Reading a basic groove: CDR3 changes in a nanobody against a UspA domain-containing protein

The nanobody is modelled against a mostly basic face of its target, where lysines and arginines from a helix sit beside a greasy edge made of strand and loop residues. The target is a UspA domain-containing protein from Thermoprotei, a member of the universal stress protein family. Everything said here about binding is inferred by computation; none of it has been observed in an experiment.

Target sequence: MKILVAVNGSEASKKALEYALDIAKKVEGNIYVIHVIEEVPIRISRNIACLSITTREVAPPPIPIPRSLKMKITREALKVLEYARLKAEEMKICLDFVICEGDPVSKILEESAKGYDFLVLGFGVGGWLRPRFGSVMEKILWKSKIPVLVVK
Starting binder sequence: QVQLQESGGGLVQPGGSLRLSCAASGRTFSRYAMGWFRQAPGKGREFVASISWSGGSTDYTDSVKGRFTISRDNAKNTMYLQMNNLKPEDTATYYCARNDDDRVFRLILEYDHWGQGTQVTVSS

Here is the predicted structure of the unmutated complex.
Amino acid sequence: MKILVAVNGSEASKKALEYALDIAKKVEGNIYVIHVIEEVPIRISRNIACLSITTREVAPPPIPIPRSLKMKITREALKVLEYARLKAEEMKICLDFVICEGDPVSKILEESAKGYDFLVLGFGVGGWLRPRFGSVMEKILWKSKIPVLVVK
Amino acid sequence: QVQLQESGGGLVQPGGSLRLSCAASGRTFSRYAMGWFRQAPGKGREFVASISWSGGSTDYTDSVKGRFTISRDNAKNTMYLQMNNLKPEDTATYYCARNDDDRVFRLILEYDHWGQGTQVTVSS
């Protein structure tokens, strides 16, 4: 089973990740954690391919995120990504990262078309404290061609 | 090309001491932070300690506070980990790592360069 989880550093995305890890353990599934770096010019960001990074145990250490991308990722998001790596290792779950730059809705939907069984989102992904609660989540729910699990 | 080489590992009895060294080579154009991580058999790699370029900022995982001391000598491009009162649970492969942003972090993903590791075994 191939599970895609979207993470943006929010507590909602961390809860979604935790639930997805529990499912993956029970079904012996693989987790792919997608993080989309926003705030690039739209014209430039549409041409940037996502970077896939394996975190599976190999000696020496896992391949790190390239410095050019790491500088664009928020501290909060890096903490959730590292938490995901540590938990997956503890639970003996295969986990990979998918790091994208651009529009979150477009990038998550494009990635979801790559043979995933379902997509996991946190409730209100894209800012649960904002007046237009969950605009990214809402657009993905309307446009996704695979099952979507929303975690409150 | 940055290269990191650990040394000073070995076999020691509980309560004993070891001093690990990490020699850095290659071109250095900016300040960088360094850290120690460890990986026990069958477990994930975990944070042990980190130190800024100046030595003014340090961090330790809770289980090693008061027993381990991180230091560095920038003239020798070498970082050290003094490990005192060693316990069987300290048995692991110890890795040194370098963070090119000169920031003290616990996150493995923040570290840009890694050594090959040195074995520390604390036999009961």
């Amino acid at each position: 089973m191939k599970i895609l989880v979207a993470v943006n550093g929010s507590e909602a995305s961390k809860k979604a990740l935790e639930y997805a890890l529990d499912i993956a353990k029970k079904v012996e599934g693989n987790i792919y954690v997608i993080h989309v770096i926003e705030e690039v010019p739209i014209r430039i960001s549409r041409n940037i391919a996502c970077l896939s990074i394996t975190t599976r145990e190999v000696a020496p250490p896992p391949i790190p995120i390239p410095r050019s991308l790491k500088m664009k990722i928020t501290r909060e998001a890096l903490k959730v990504l590292e938490y995901a790596r540590l938990k997956a290792e503890e639970m003996k779950i295969c986990l990979d990262f998918v790091i994208c730059e651009g529009d979150p809705v477009s990038k998550i939907l494009e990635e979801s078309a790559k043979g995933y069984d379902f997509l996991v989102l946190g409730f209100g992904v894209g800012g649960w404290l904002r007046p237009r609660f969950g605009s990214v989540m809402e657009k993905i729910l309307w446009k996704s061609k695979i099952p979507v699990l929303v975690v409150k | 090309q940055v290269q990191l080489q650990e040394s000073g590992g070995g076999l020691v009895q509980p309560g004993g001491s070891l001093r690990l060294s990490c020699a850095a080579s290659g071109r250095t154009f900016s300040r960088y932070a360094m850290g120690w991580f460890r990986q026990a058999p069958g477990k994930g790699r975990e944070f042990v300690a980190s130190i800024s370029w100046s030595g003014g900022s340090t961090d330790y995982t809770d289980s090693v506070k008061g027993r381990f001391t991180i230091s560095r000598d920038n003239a020798k491009n070498t970082m050290y980990l003094q490990m005192n009162n060693l316990k069987p649970e300290d048995t692991a492969t110890y890795y040194c790592a370098r963070n090119d942003d000169d920031r003290v972090f616990r996150l493995i993903l923040e570290y840009d360069h890694w050594g090959q590791g040195t074995q520390v075994t604390v036999s009961s």

On the target, the helical part of this surface includes R67, K70, M71, R75, L78, K79, E82, R85 and L86. Next to it lie strand residues I53, T54 and F97, and loop residues T55, E57, P60, P61, P62, I63, P64, I65, I73 and T74. A binder therefore meets positive charge and apolar surface side by side, with E82 as an acidic exception. The binder's CDR3, its long third variable loop, runs from about residue 97 to 113, counting straight along the chain rather than by an antibody scheme. The starting design has no confidently predicted pose, so its contacts cannot be described reliably.

The first candidate carries R103K, in the middle of the binder's CDR3. What R103 touches in the starting design is unclear. The change is predicted to be helpful, and K103 becomes part of the running best. Yet K103 itself makes no steady contact with the target, and both side chains are positively charged, so the contacts leave the gain unexplained.

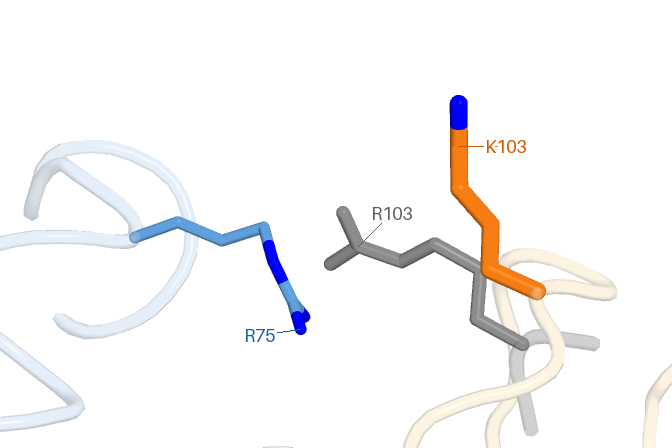
R103K in close-up, with the old side chain gray, the new one orange and the target's R75 blue. These views use one predicted model apiece and draw its polar contacts as dashes; some don't hold up in repeat predictions, and the text doesn't count them.

Next comes E110I, near the end of CDR3. In the running best, the backbone of E110 hydrogen-bonds to the target's K70, and its acidic side chain forms a salt bridge with the target's R75. Replacing it is predicted to be very helpful, and I110 is carried forward. The binder shifts in its pose. I110 keeps the backbone bond and packs against K70, while binder N99 gains a hydrogen bond to K70 and binder F105 packs on the target's L78 and K79. In exchange, D101 loses a salt bridge with R67, and L107 leaves L78 and K79. An apolar side chain probably suits this spot better than a charged one, even with a basic partner nearby.

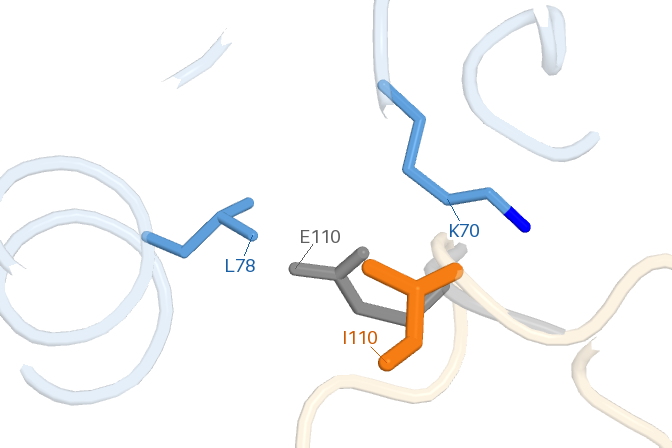
E110I in close-up, with the old binder laid onto the new pose and the target's K70 and L78 drawn.

L109I tests a neighboring position. L109 packs into the greasy edge of the target, against I53, T55, I65 and F97, and pairs backbone to backbone with I65. The candidate is predicted to be very harmful, so L109 stays. No reliable pose remains in which to read contacts for I109. Leucine and isoleucine match in size and polarity, so neither property accounts for the loss.

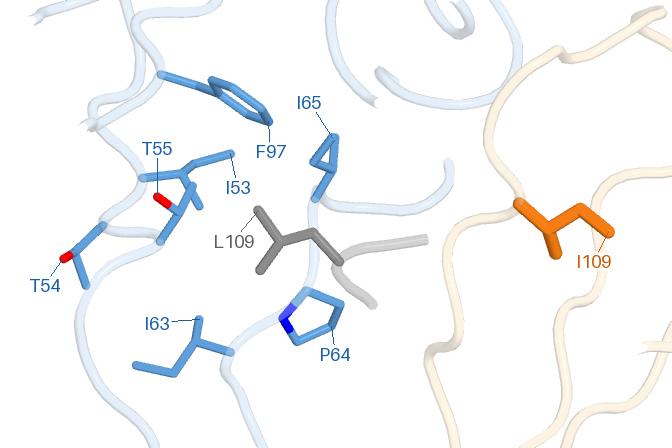
L109I in close-up, the variant laid onto the earlier design's pose, with target residues including I53, T55, I65 and F97.

V104E puts an acid on the loop in place of a small apolar side chain. V104 has no steady contact with the target. This change, too, is predicted to be very harmful, and the running best keeps V104. E104 has no dependable pose. Because V104 was not touching the target, the contacts do not say why; the new charge may disturb the loop itself.

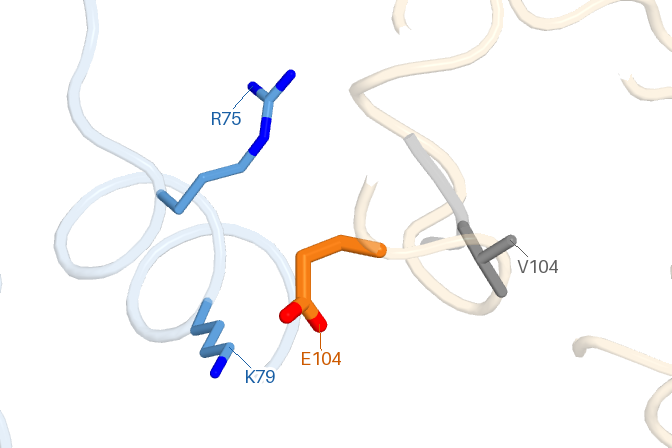
V104E in close-up, with the target's R75 and K79.

With L107Y, attention moves to the tip of CDR3. L107 packs on the target's E82, R85 and F97, and its backbone hydrogen-bonds to E82. Tyrosine here is predicted to be very harmful, and L107 is retained. The model no longer places the binder with confidence. The likely difficulty is size: tyrosine is bulkier than the leucine that fits among these residues.

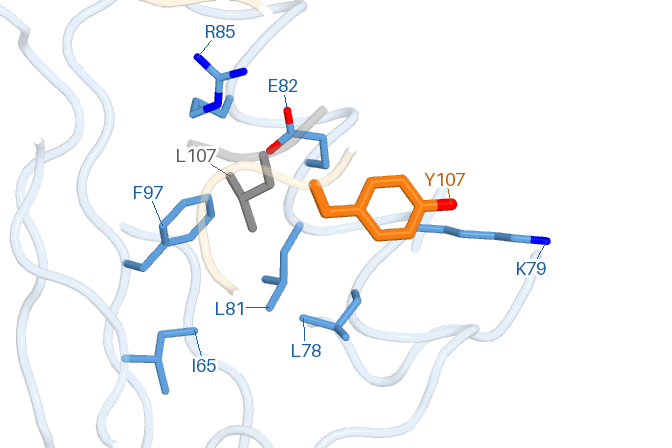
L107Y in close-up, with target residues including E82, R85 and F97.

The same position is then given a side chain of leucine's own size, in L107I. The contacts at stake are again E82, R85 and F97, plus the backbone bond to E82. The prediction is once more very harmful, and the running best is unchanged. I107 has no trustworthy pose either. Bulk cannot be the whole story at 107, since isoleucine is no larger than leucine and just as apolar; the contacts offer no further explanation.

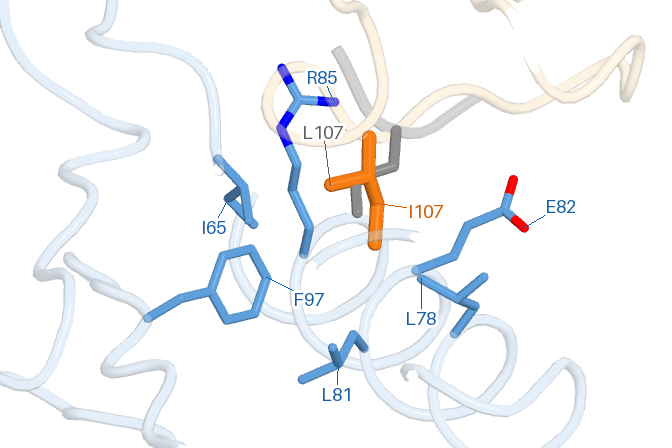
L107I in close-up, with target residues including L78, E82, R85 and F97.

N99Y changes a small polar residue at the start of CDR3 into a large aromatic one. N99 hydrogen-bonds to the target's K70. The candidate is predicted to be very harmful, leaving N99 in place. No confident placement survives, so the fate of the K70 bond cannot be read. Tyrosine's much greater size is a plausible cause.

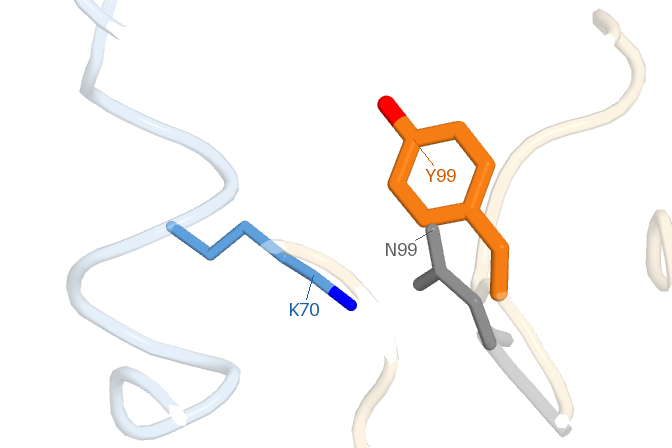
N99Y in close-up, with the target's K70.

In Y111P, the altered residue sits just after I110. Y111 only grazes the target's P64. Even so, the change is predicted to be very harmful, and Y111 remains. P111 has no confident pose. Since so little contact was there to lose, the damage probably lies in the loop: proline stiffens the backbone, and the neighboring residues 109 and 110 both bond to the target through theirs.

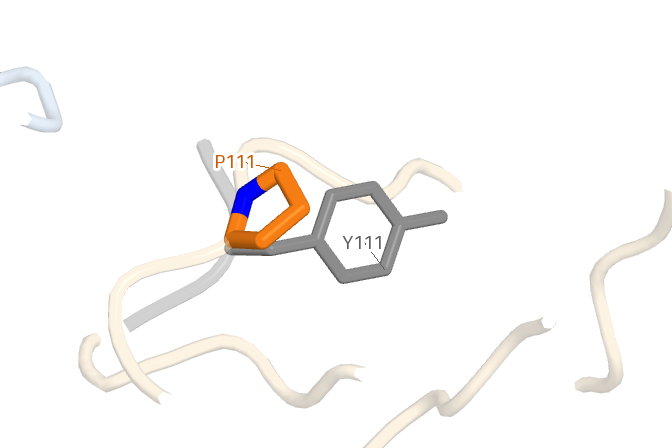
Y111P in close-up, the variant laid onto the earlier design's pose, with no target residue close enough to be drawn.

K103R/L109I makes two changes at once. K103 brushes lightly against the target's I73, R75 and L78, whereas L109 has the apolar packing and the backbone pairing with I65 already described. Together the changes are predicted to be very harmful, and neither is kept. The pose is lost at both positions. L109I gave a similarly poor result alone, so it may well dominate here, but this pair says little about arginine at 103.

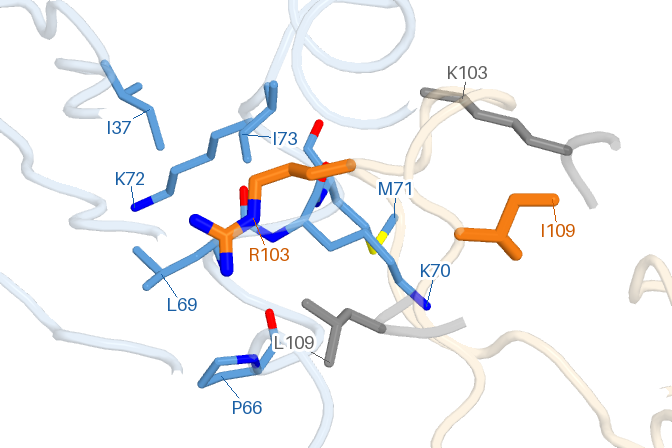
K103R/L109I in close-up, the variant laid onto the earlier design's pose, with target residues including K70, M71 and I73.

L109Y returns to the greasy edge with a larger, aromatic side chain. L109 still packs on I53, T55, I65 and F97 and pairs with the backbone of I65. Here the change is predicted to be harmless, about level with the running best, which keeps leucine. Y109 preserves all of those contacts and adds packing on the target's P62. The apolar surface appears to have room for an aromatic ring, though the extra contact brings no clear predicted gain.

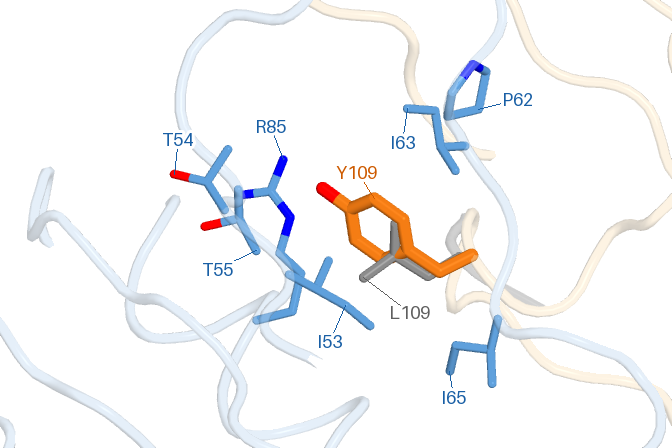
L109Y in close-up, with target residues including I53, T55, P62 and I65.

K103R/H113Q again pairs two changes. K103 has only its light touch on I73, R75 and L78, and H113, at the end of CDR3, has no steady contact. The pair is predicted to be helpful, and both changes enter the running best. R103 now hydrogen-bonds through its side chain to the backbone of the target's K70 and I73; Q113 still touches nothing steadily. Elsewhere, the salt bridge to K70 passes from binder D112 to binder D100. The new R103 bonds are a likely contributor, but the two changes were not tested apart.

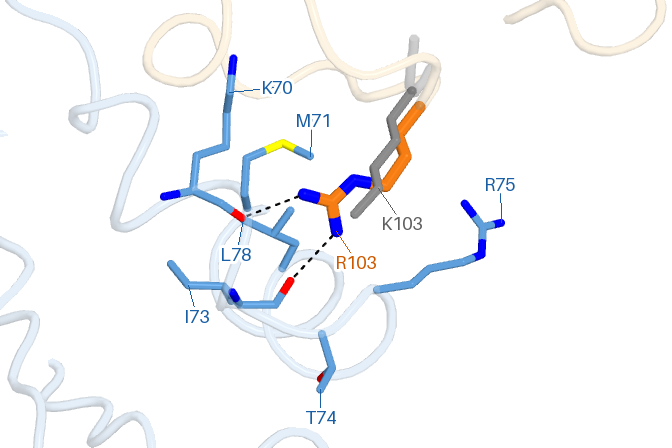
K103R from the K103R/H113Q candidate in close-up, with target residues including K70, I73, R75 and L78.

D112Q removes a negative charge near the end of the loop. D112 now merely skims the target's P64. The result is predicted to be harmless, roughly equal to the running best, and D112 stays. Q112 forms a hydrogen bond to K70, and binder D101 gains a salt bridge with the same lysine. K70 can evidently be served by several polar partners in the model, which may be why losing one acid costs little.

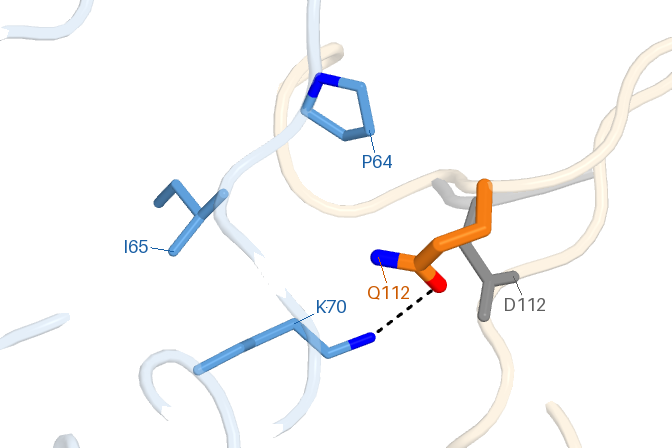
D112Q in close-up, with the target's P64, I65 and K70.

L107S shrinks the side chain at the loop's tip and makes it polar. L107 is still packed on E82, R85 and F97, with its backbone bonded to E82. Serine is predicted to be very harmful, and leucine holds its place. The pose is no longer confident. A small polar side chain probably cannot replace leucine's apolar packing.

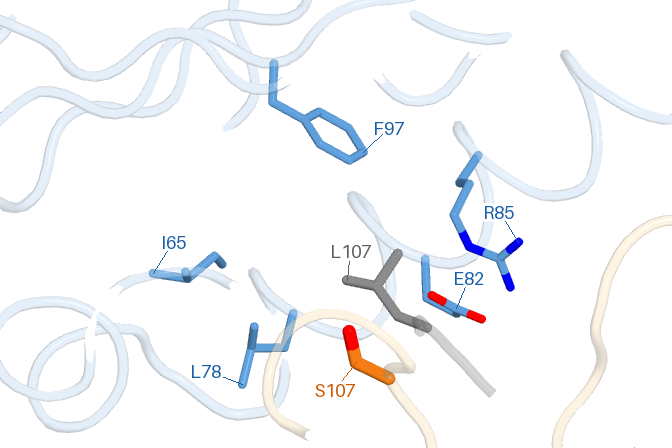
L107S in close-up, with target residues including L78, E82, R85 and F97.

R103W/Q113H alters the two most recently changed positions together. R103 hydrogen-bonds to the backbone of K70 and I73, while Q113 has no steady contact. The candidate is predicted to be very harmful, so R103 and Q113 remain. W103 packs on the target's R75 and L78, and H113 touches nothing steadily. D112 regains a salt bridge with K70, but D100 loses its own, D101 leaves M71 and F105 leaves R75. Tryptophan's apolar bulk seems a poor substitute for arginine's hydrogen bonds, although the shared change at 113 keeps this uncertain.

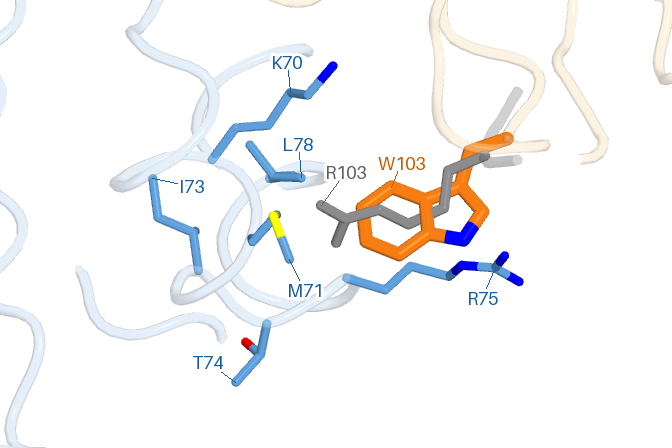
R103W from the R103W/Q113H candidate in close-up, with target residues including K70, I73, R75 and L78.

L107T offers another small polar side chain at 107. The leucine's contacts are the familiar ones: packing on E82, R85 and F97, and a backbone bond to E82. The prediction is very harmful, and L107 is kept. T107 packs on E82 alone. R103 loses its bond to the backbone of I73, F105 leaves E82 and R106 leaves L86; a new backbone bond from binder G44 to the target's E89 and packing of I108 on R85 do not make up for this. Threonine is smaller and more polar than leucine, which fits the lost packing.

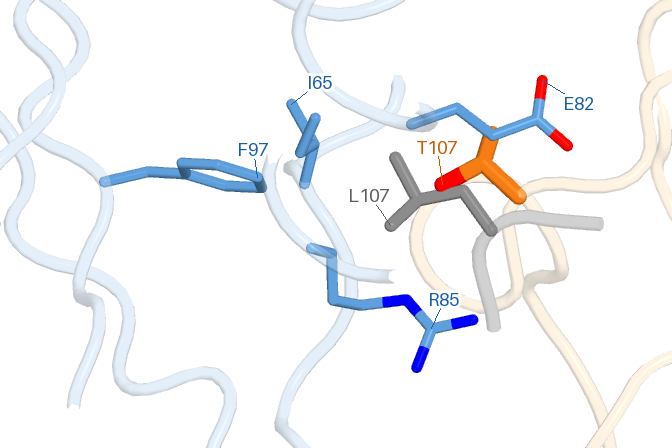
L107T in close-up, with the target's I65, E82, R85 and F97.

R103I/Y111M replaces a charged residue and an aromatic one. R103 bonds to the backbone of K70 and I73; Y111 barely reaches P64. Together the changes are predicted to be very harmful, and the running best keeps both original residues. No confident pose results. Isoleucine cannot form arginine's side-chain hydrogen bonds, which may matter, but the pair does not show how much of the loss belongs to M111.

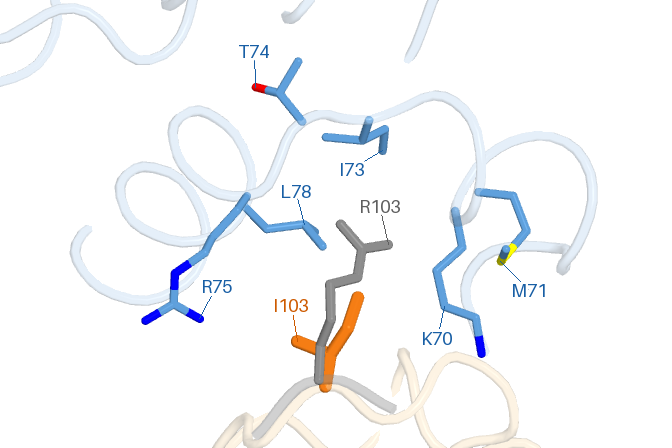
R103I from the R103I/Y111M candidate in close-up, the variant laid onto the earlier design's pose, with target residues including K70, I73, R75 and L78.

I108L is a mild exchange of one apolar side chain for another. I108 packs on the target's P62. The change is predicted to be harmless, close to even with the running best, which retains isoleucine. L108 packs on P62 as well. Binder R45 gains packing on the target's E57, while L109 loses its contact with I53. Equal size and polarity probably explain why little changes.

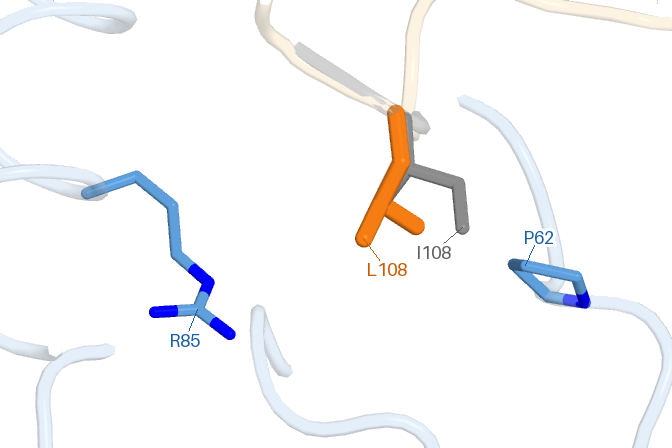
I108L in close-up, with the target's P62 and R85.

I110D restores an acid at position 110. I110 packs on K70, and its backbone hydrogen-bonds to the same residue. The candidate is predicted to be harmful, a plain loss rather than a large one, and I110 stays. The pose shifts. D110 keeps the backbone bond and gains a salt bridge with R75, but N99 loses its bond to K70, D101 leaves M71 and R103 loses its bond to the backbone of K70. As with glutamate earlier, a salt bridge at this position seems worth less than apolar packing.

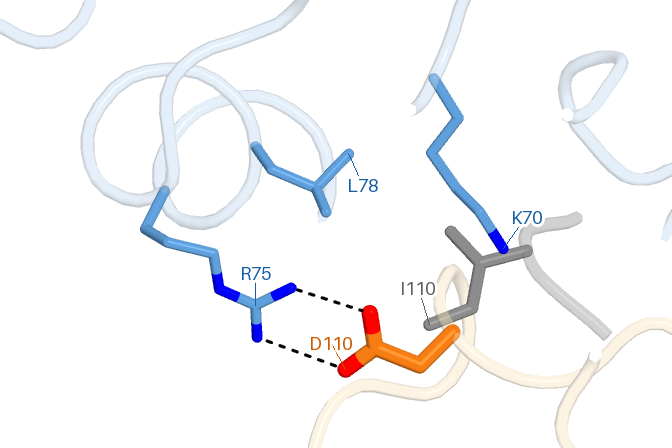
I110D in close-up, with the target's K70, R75 and L78.

The overall best is therefore the design that took in K103R/H113Q. It is predicted to be far better than the starting design, with a moderately confident interface. Because position 103 has gone from arginine to lysine and back, it differs from the start only by E110I and H113Q.

Final binder sequence: QVQLQESGGGLVQPGGSLRLSCAASGRTFSRYAMGWFRQAPGKGREFVASISWSGGSTDYTDSVKGRFTISRDNAKNTMYLQMNNLKPEDTATYYCARNDDDRVFRLILIYDQWGQGTQVTVSS

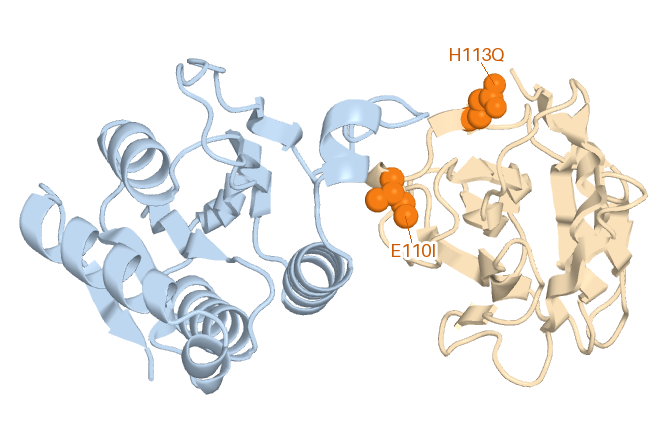
The whole final complex, with the target pale blue, the binder pale orange and the side chains that differ from the start shown as orange spheres.

What this target wants, as far as the predictions go, is a CDR3 that combines apolar packing with well-placed polar contacts. Position 107 is the strictest: leucine packs on the target's E82, R85 and F97, and tyrosine, isoleucine, serine and threonine are all predicted to be much worse. Position 109 needs an apolar side chain against I53, T55, I65 and F97; leucine and tyrosine do about equally well, but isoleucine does not, so being apolar is not enough. Position 110 favors isoleucine packed on K70 over either acid, despite the salt bridge an acid can make with R75. At 108, isoleucine and leucine both suit P62.

The polar contacts gather around K70. Asparagine at 99 is favored over tyrosine, and binder acids at 100 and 101 contribute salt bridges or packing nearby. Position 112 accepts either aspartate or glutamine. Arginine at 103 is a sensible choice in the final setting, where it bonds to the backbone of K70 and I73, but lysine was favored in the starting design, and every later test at 103 came with a second change. The benefit of glutamine at 113 is likewise unproven on its own.

The predictions advise against glutamate at 104 and proline at 111, even though the original residues there hardly touch the target. They also caution against judging a change by a single new contact: a salt bridge or a well-packed ring counts for little if the rest of the loop loses its hold.